Interviewer: The target is a DUF2218 domain-containing protein from Actinomycetes, possibly just one domain of it: MPTSITAVVTDAPERYAKQLLAHLGRKNTVEPVDGVPEGGRLLFAYGVGIVRPEAGRLVLEATAADDESLARVQDVLARHLERFGARRELTVHWSI

The starting design is a 76-residue minibinder: NNMTKKEKREKEVKAHLKETLSEIAEAPSVEELKAIKEEFYKWLDKNIDKDDEDLKNDVEYAAASAVMDREEELAQ

The predicted pose of the binder on its target:
Amino acid sequence: MPTSITAVVTDAPERYAKQLLAHLGRKNTVEPVDGVPEGGRLLFAYGVGIVRPEAGRLVLEATAADDESLARVQDVLARHLERFGARRELTVHWSI
Amino acid sequence: NNMTKKEKREKEVKAHLKETLSEIAEAPSVEELKAIKEEFYKWLDKNIDKDDEDLKNDVEYAAASAVMDREEELAQ
């Protein structure tokens, strides 16, 4: 399955994880991530997003059945994080 | 005492946020939505205790979340 991962440098990774999971979790199922108490797995109709706060960074993972659906997961995660972090100039650059 | 003063400031900021969220929900266009957001951030920078980063981050998130919801409504 197509997968993509990125890390966004921030001094508040847990706060942004909480914000992403709280906002997107209103319309999507959120599952826990083993060993990551402040992380979460977002179940979209078109794929899965994983949010993992780590020391000094927020890790985002996107997984989907095809590249079009992968791009949708990437876009929804990046768009929301960049908007919540806009006053802190957060940007997301997906890597493979 | 600092707890009482801080509580009064927090209440004032949350009341202004509530008014702003109402304006966001009724914004007729993306242009108006941008103006509402900019005025709120300007007000916030002037009126929030600069050391209260938690409150600042919380209200900025609430406004951003509401703006995103309204943008999606306007796009339909």

Where do they meet?

Designer: On a mostly helical, positively charged face of the target. The binder's third helix sets acidic side chains against target Arg15, Arg26, Arg83, Arg87 and Arg88, while its Tyr61, Ala64 and Met68 gather around target Phe84. Its second helix also reaches Arg87. Every structure and binding effect here is a model's prediction, with nothing measured.

Interviewer: Take D51G/Y61P. Binder Asp51 is in a loop with no steady target contact, and Tyr61 rests against target Gln19, His23 and Phe84. Good or bad for predicted binding?

Designer: Very bad. The model cannot place the binder with confidence. Proline removes the aromatic ring and probably distorts the helix, though the loop glycine may share the blame.

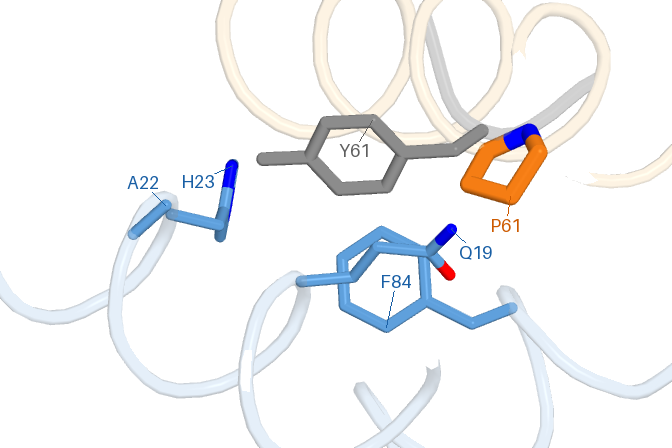
Y61P near target Gln19, His23 and Phe84, with the old side chain gray, the new one orange and target residues blue. Throughout, dashed lines are the polar contacts of just the one model drawn; the text goes by what most predictions agree on, which may be fewer bonds.

Interviewer: In E60R/Y61R, the binder's Tyr61 changes along with Glu60, which forms a salt bridge with target Arg87. Is it predicted to hold on as well as before?

Designer: No, far less well, and no reliable pose emerges. Both swaps bring positive charge to an arginine-rich surface, so repulsion is a likely cause.

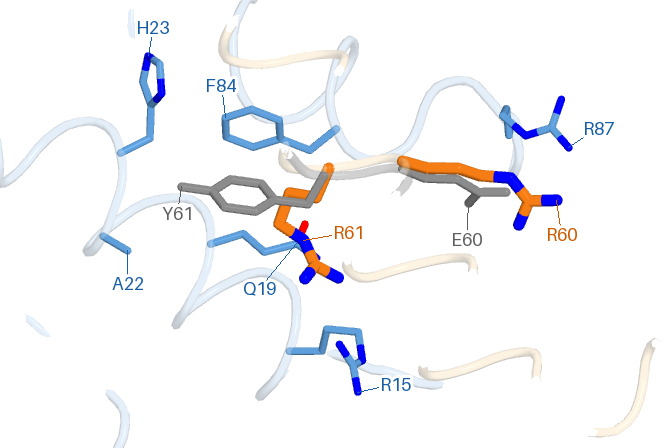
E60R/Y61R overlaid on the earlier pose, near target Arg15, Phe84 and Arg87.

Interviewer: Y61M/D69P replaces that tyrosine and binder Asp69, the partner of target Arg26. Does the variant lose predicted affinity?

Designer: Yes, heavily, and its placement is uncertain. Proline removes the charge and the backbone hydrogen a helix needs, but the swaps can't be judged separately here.

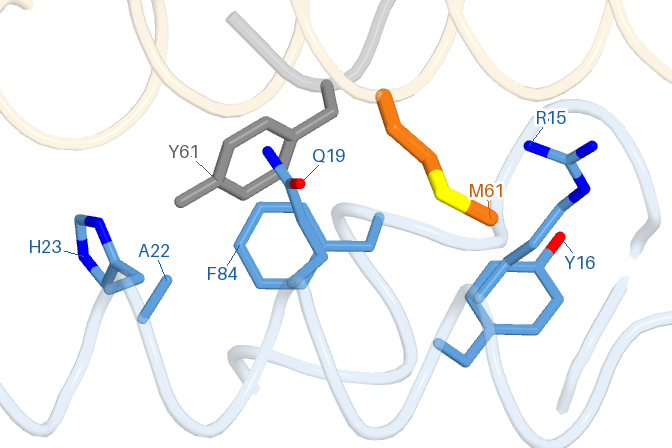
Y61M near target Tyr16, Gln19, His23 and Phe84.

Interviewer: Binder Lys56 sits near target Arg87, a like charge. Could K56R cost some grip in the model?

Designer: No, the predicted grip tightens, making this the current lead. Arg56 lies against Arg87, perhaps because flat guanidinium groups can stack despite their charge. Binder Glu53 and Asn57 gain polar contacts with Arg87, while Tyr41 and Asp45 let go of it, and Asp54 loses its bridge to target Arg15.

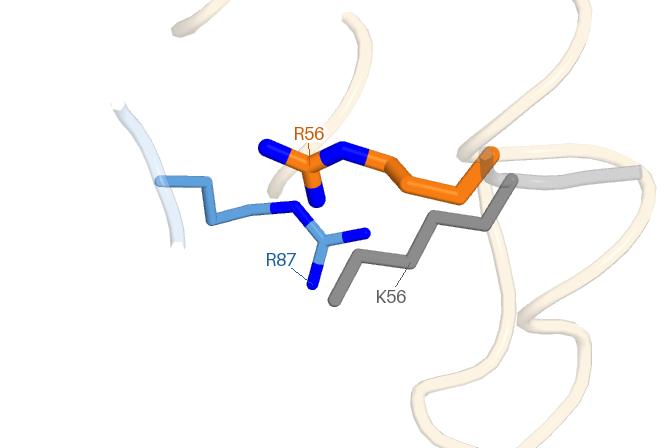
K56R beside target Arg87.

Interviewer: Binder Glu53 now bridges to target Arg87 and Arg88, and Val67 grazes target Arg83. Tighter or looser predicted binding after E53A/V67I?

Designer: Much looser, with no dependable pose. Alanine cannot form those salt bridges, which seems the likelier cause, though the bulkier isoleucine may contribute.

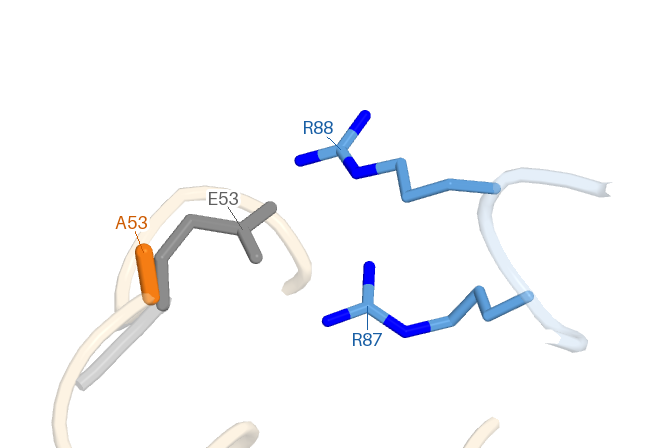
E53A overlaid on the earlier pose, near target Arg87 and Arg88.

Interviewer: What about Y61M alone? In the current lead, Tyr61 touches target Gln19, His23 and Phe84 and hydrogen-bonds to the His23 backbone. Good or bad, by prediction?

Designer: Bad. Met61 keeps Gln19 and Phe84 and reaches target Arg15 and Tyr16, but gives up His23. Binder Asp54 and Asp58 gain bridges to Arg15, while Asn57 slips off it. In this setting, the new contacts apparently don't repay the lost ones.

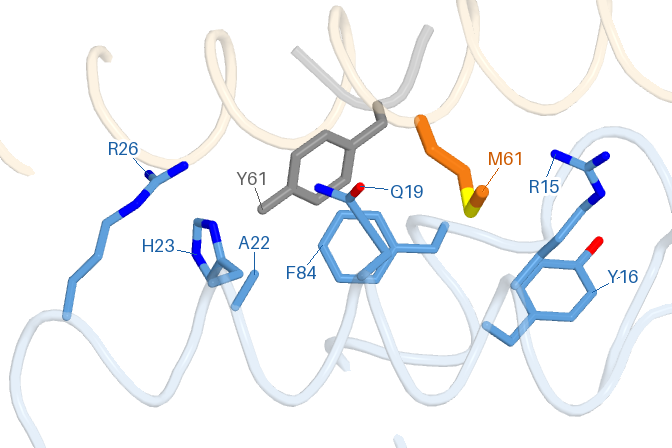
Y61M among target Arg15, Tyr16, Gln19, His23 and Phe84.

Interviewer: E53Q/E72L changes binder Glu53 and also Glu72, which pairs with target Lys27. Should it hold the target as well as before?

Designer: No, the prediction is far worse, without a convincing pose. Glutamine keeps roughly glutamate's shape, but both swaps remove negative charge, suggesting that charge matters at one or both positions.

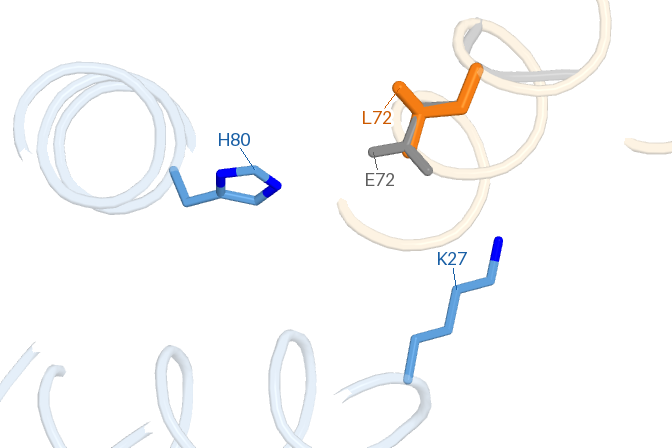
E72L overlaid on the earlier pose, near target Lys27 and His80.

Interviewer: K14F/D51G changes binder Lys14, in the first helix, and the loop's Asp51. Neither steadily touches the target. Is predicted affinity lost?

Designer: Yes, a great deal, and the model finds no firm placement. The contacts don't explain it. Both variants containing D51G fare very badly, but neither isolates that swap.

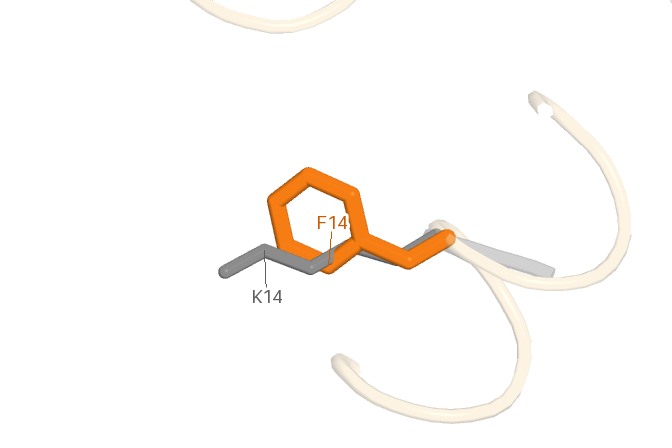
K14F overlaid on the earlier pose, with no target residue close enough to draw.

Interviewer: Binder Glu60 pairs with target Arg87, and Glu72 with target Lys27. Could E60K/E72F cost the binder some modelled grip?

Designer: Yes, it loosens greatly, and the pose becomes unreliable. One acid is reversed and the other becomes a neutral ring, which probably suits this basic surface poorly.

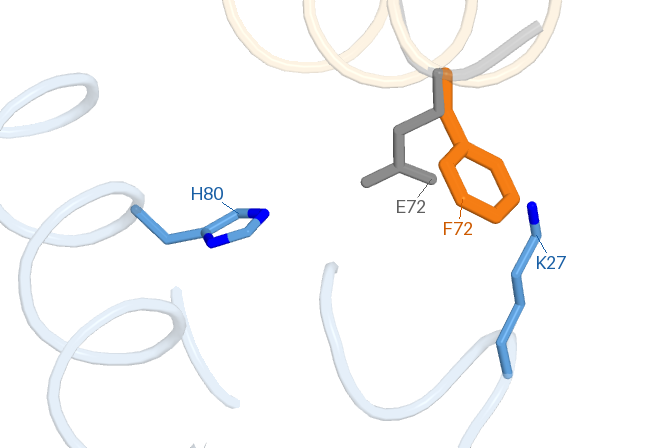
E72F overlaid on the earlier pose, near target Lys27 and His80.

Interviewer: Binder Asn57 lies against target Arg15 and hydrogen-bonds to Arg87. Is binding predicted to be tighter or looser after N57L?

Designer: Looser. Leu57 touches target Arg15 and Tyr16, and its backbone hydrogen-bonds to Gln19. Arg87 trades binder Glu53 and Arg56 for Tyr41 and Asp45, and Tyr61 loses its hydrogen bond to target His23. Perhaps leucine and the neighbouring tyrosine fit together poorly.

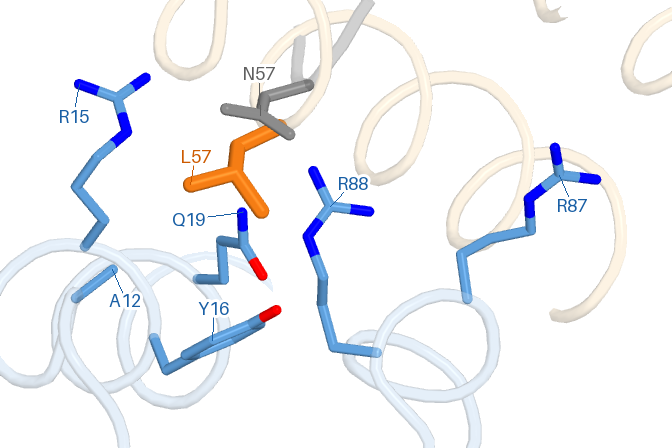
N57L near target Arg15, Tyr16, Gln19 and Arg87.

Interviewer: Binder His16, in the first helix, has no steady contact with the target. Is H16Y good or bad for computed binding?

Designer: Very bad. The new tyrosine makes no steady contact either, and binder Tyr61 stops packing against target His23. That hardly explains so large a drop; an indirect effect on the binder's fold is possible.

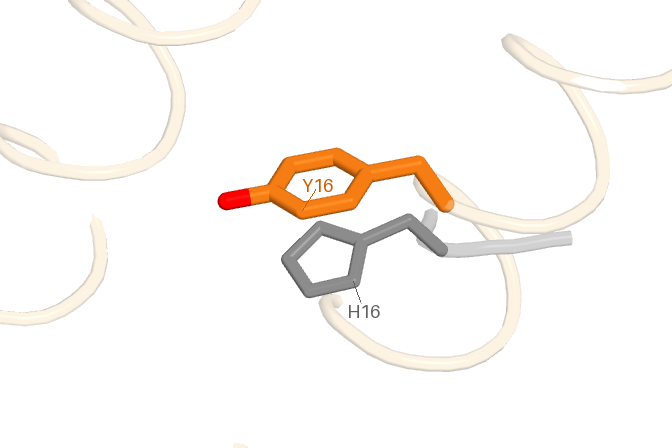
H16Y, with no target residue close enough to draw.

Interviewer: E60D/M68G shortens the binder acid facing target Arg87 and replaces Met68, which nestles against target His80, Arg83 and Phe84. Does it hold on as well in the model?

Designer: No, far less well, with no trustworthy pose. Glycine removes the packing side chain and tends to weaken helices, while aspartate may fall short of Arg87. Either could be responsible.

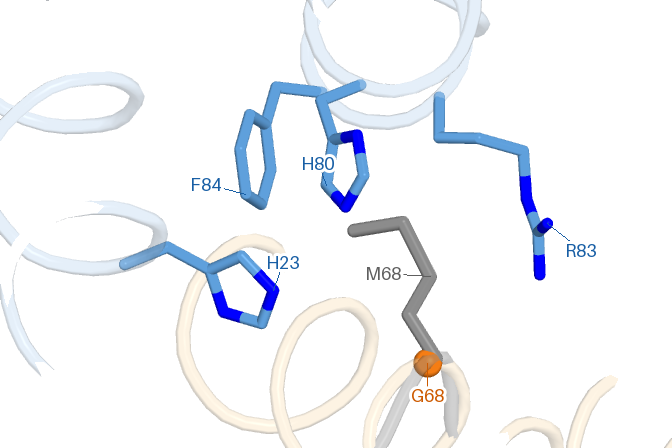
M68G overlaid on the earlier pose, near target His80, Arg83 and Phe84.

Interviewer: N57E/M68L changes that same methionine, plus binder Asn57, which touches target Arg15 and Arg87. Does predicted affinity fall?

Designer: No, it rises, and this becomes the current lead, with K56R retained. Glu57 stays against Arg15 and bridges to target Arg87 and Arg88. Leu68 keeps methionine's partners and adds target His23. Binder Asp54 also regains Arg15, and Tyr61 hydrogen-bonds to the backbone of target Gln19. Both charge pairing and packing could help, so neither swap gets sole credit.

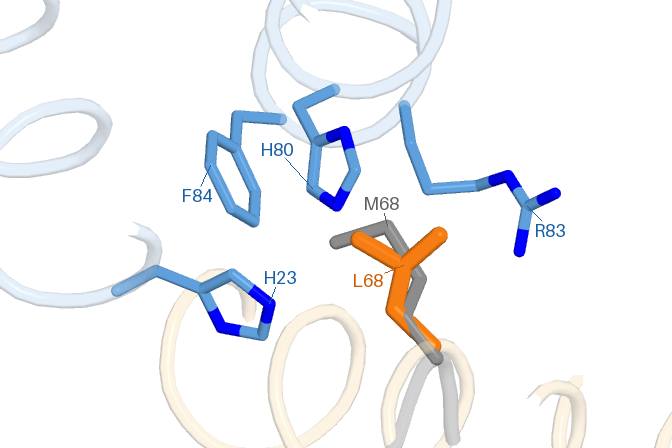
M68L among target His23, His80, Arg83 and Phe84.

Interviewer: E57L/Y61M replaces that new glutamate, with its bridges to target Arg87 and Arg88, and binder Tyr61, which contacts target Gln19, His23 and Phe84. Could it cost some predicted grip?

Designer: No, the grip is predicted to tighten, so this is now the current lead. Leu57 packs against target Arg15, Tyr16 and Arg88, and Met61 against Arg15, Tyr16, Gln19 and Phe84. Arg87 returns to binder Tyr41 and Asp45, leaving Glu53 and Arg56, and Leu68 loses target His80.

Leu57 and Met61 each did worse when introduced alone. A helical turn apart, they may together form a continuous nonpolar patch over target Tyr16. But Leu68 is also present now, so that cooperation is an inference.

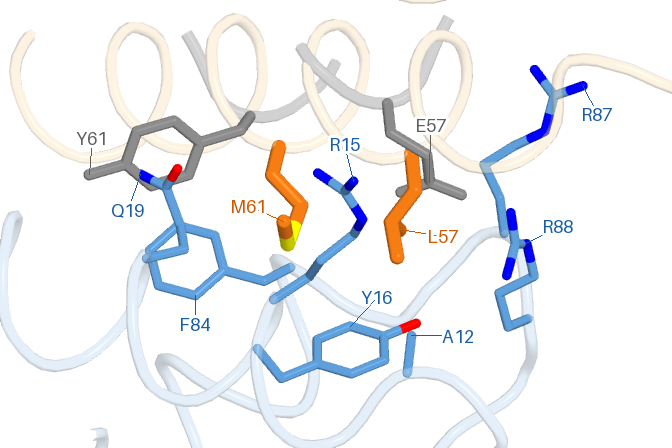
E57L/Y61M near target Arg15, Tyr16, Gln19, Phe84 and Arg88.

Interviewer: Binder Leu68 now touches target His23, Arg83 and Phe84. Tighter or looser after L68R, as modelled?

Designer: Far looser, and the binder has no clear position. Arginine probably brings an unwelcome charge next to Arg83, in a spot that accommodates nonpolar methionine or leucine.

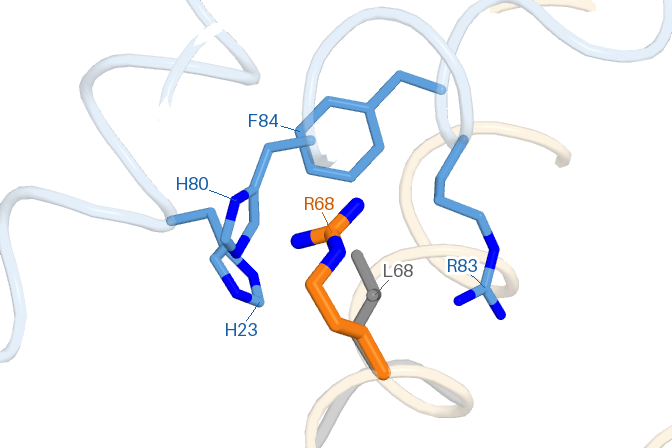
L68R overlaid on the earlier pose, near target His23, Arg83 and Phe84.

Interviewer: Binder Asp69 forms a salt bridge with target Arg26. Good or bad for predicted binding: D69H?

Designer: Bad. His69 only brushes target His23 and Arg26. Histidine is mostly neutral, so the lost charge pair is the likely reason.

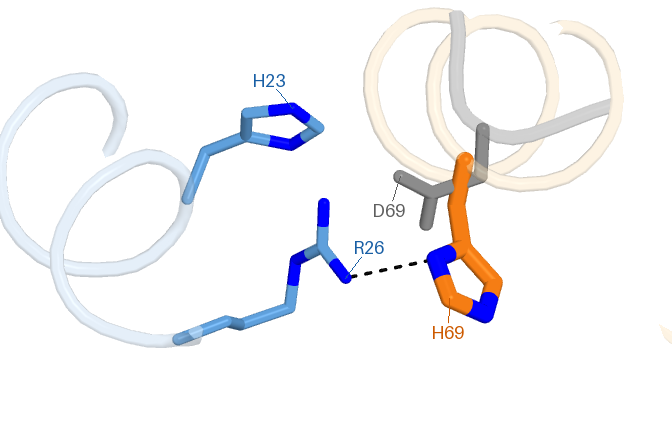
D69H near target His23 and Arg26.

Interviewer: Binder Leu57 sits against target Arg15, Tyr16 and Arg88. Is the L57F variant expected to hold on as well?

Designer: No, less well. Phe57 keeps Arg15 and Tyr16 but not Arg88. Binder Asp54 and Met61 stop packing against Arg15, although Asp54 gains a backbone hydrogen bond there, and Ser65 comes off target Phe84. The rigid ring may push its neighbours out of place.

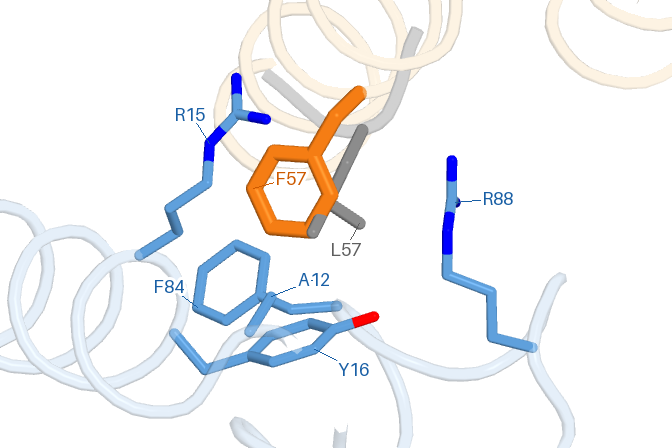
L57F near target Arg15, Tyr16, Phe84 and Arg88.

Interviewer: Binder Asp54 and Asp58 both pair with target Arg15. Does D54S/D58K lose affinity in the prediction?

Designer: Yes, by a wide margin. Ser54 has no steady target contact, and Lys58 hardly reaches Arg15. That arginine loses its acidic partners and gets a like charge nearby, which probably explains the drop.

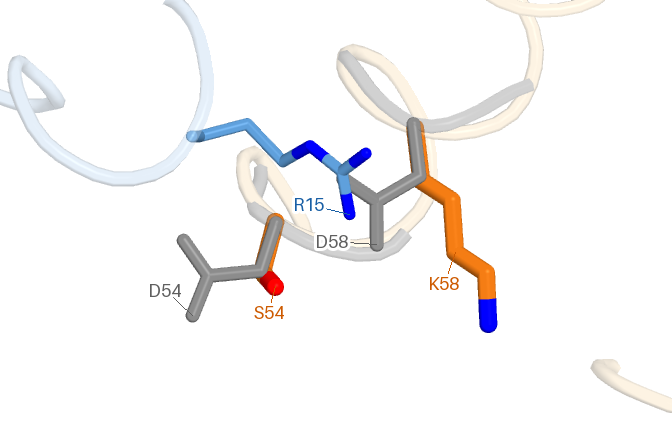
D54S/D58K beside target Arg15.

Interviewer: Binder Met61 lies among target Arg15, Tyr16, Gln19 and Phe84. Could M61F cost any computed grip?

Designer: No, it stays about the same, and the current lead keeps methionine. Phe61 touches the same residues. Binder Leu68 regains target His80, but Leu57 loses Tyr16 and Arg88, and Asp54 stops packing against Arg15. The gains and losses may roughly cancel.

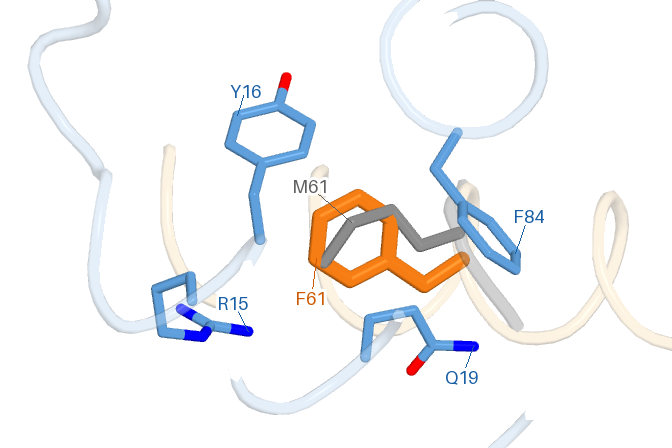
M61F among target Arg15, Tyr16, Gln19 and Phe84.

Interviewer: Which design comes out best overall?

Designer: The one carrying K56R/N57L/Y61M/M68L relative to the start. It has a confidently modelled interface and is predicted to bind far better than the starting design: NNMTKKEKREKEVKAHLKETLSEIAEAPSVEELKAIKEEFYKWLDKNIDKDDEDLRLDVEMAAASAVLDREEELAQ

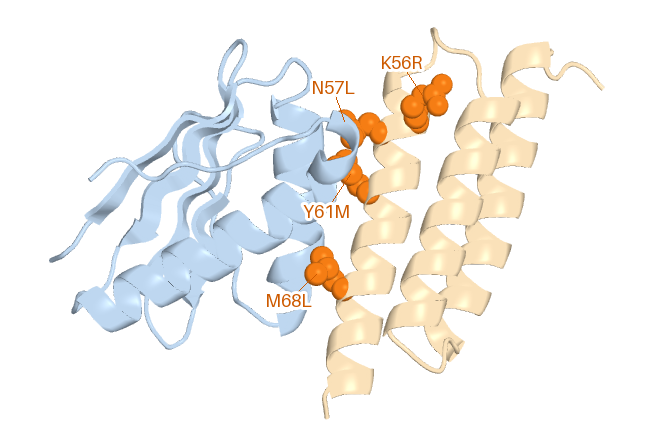
The final complex, with the target pale blue, the binder pale orange and side chains that differ from the start as orange spheres.

Interviewer: So what does this target want from a binder?

Designer: The predictions favor a helix with a nonpolar strip bordered by acids. Binder Leu57, Met61, Ala64 and Leu68 form the strip, covering target Tyr16, Phe84 and their neighbours. Position 61 takes methionine or phenylalanine alongside Leu57, position 57 prefers leucine to phenylalanine, and 68 suits leucine. Positions 57 and 61 are best judged together.

Around the strip, they favor binder Asp54 and Asp58 facing target Arg15, Glu53 facing Arg88, Asp45 and Glu60 near Arg87, Asp69 facing Arg26, and Glu72 facing Lys27. Much of that evidence comes from paired swaps, and Asp45 is supported only by its contact. Arginine at binder position 56 helps when introduced, though its packing against Arg87 doesn't persist.

The predictions argue against removing or reversing those acids, putting arginine in the strip, or placing proline or glycine in the binding helix. They also urge care away from the interface, where even one swap can sharply lower predicted binding.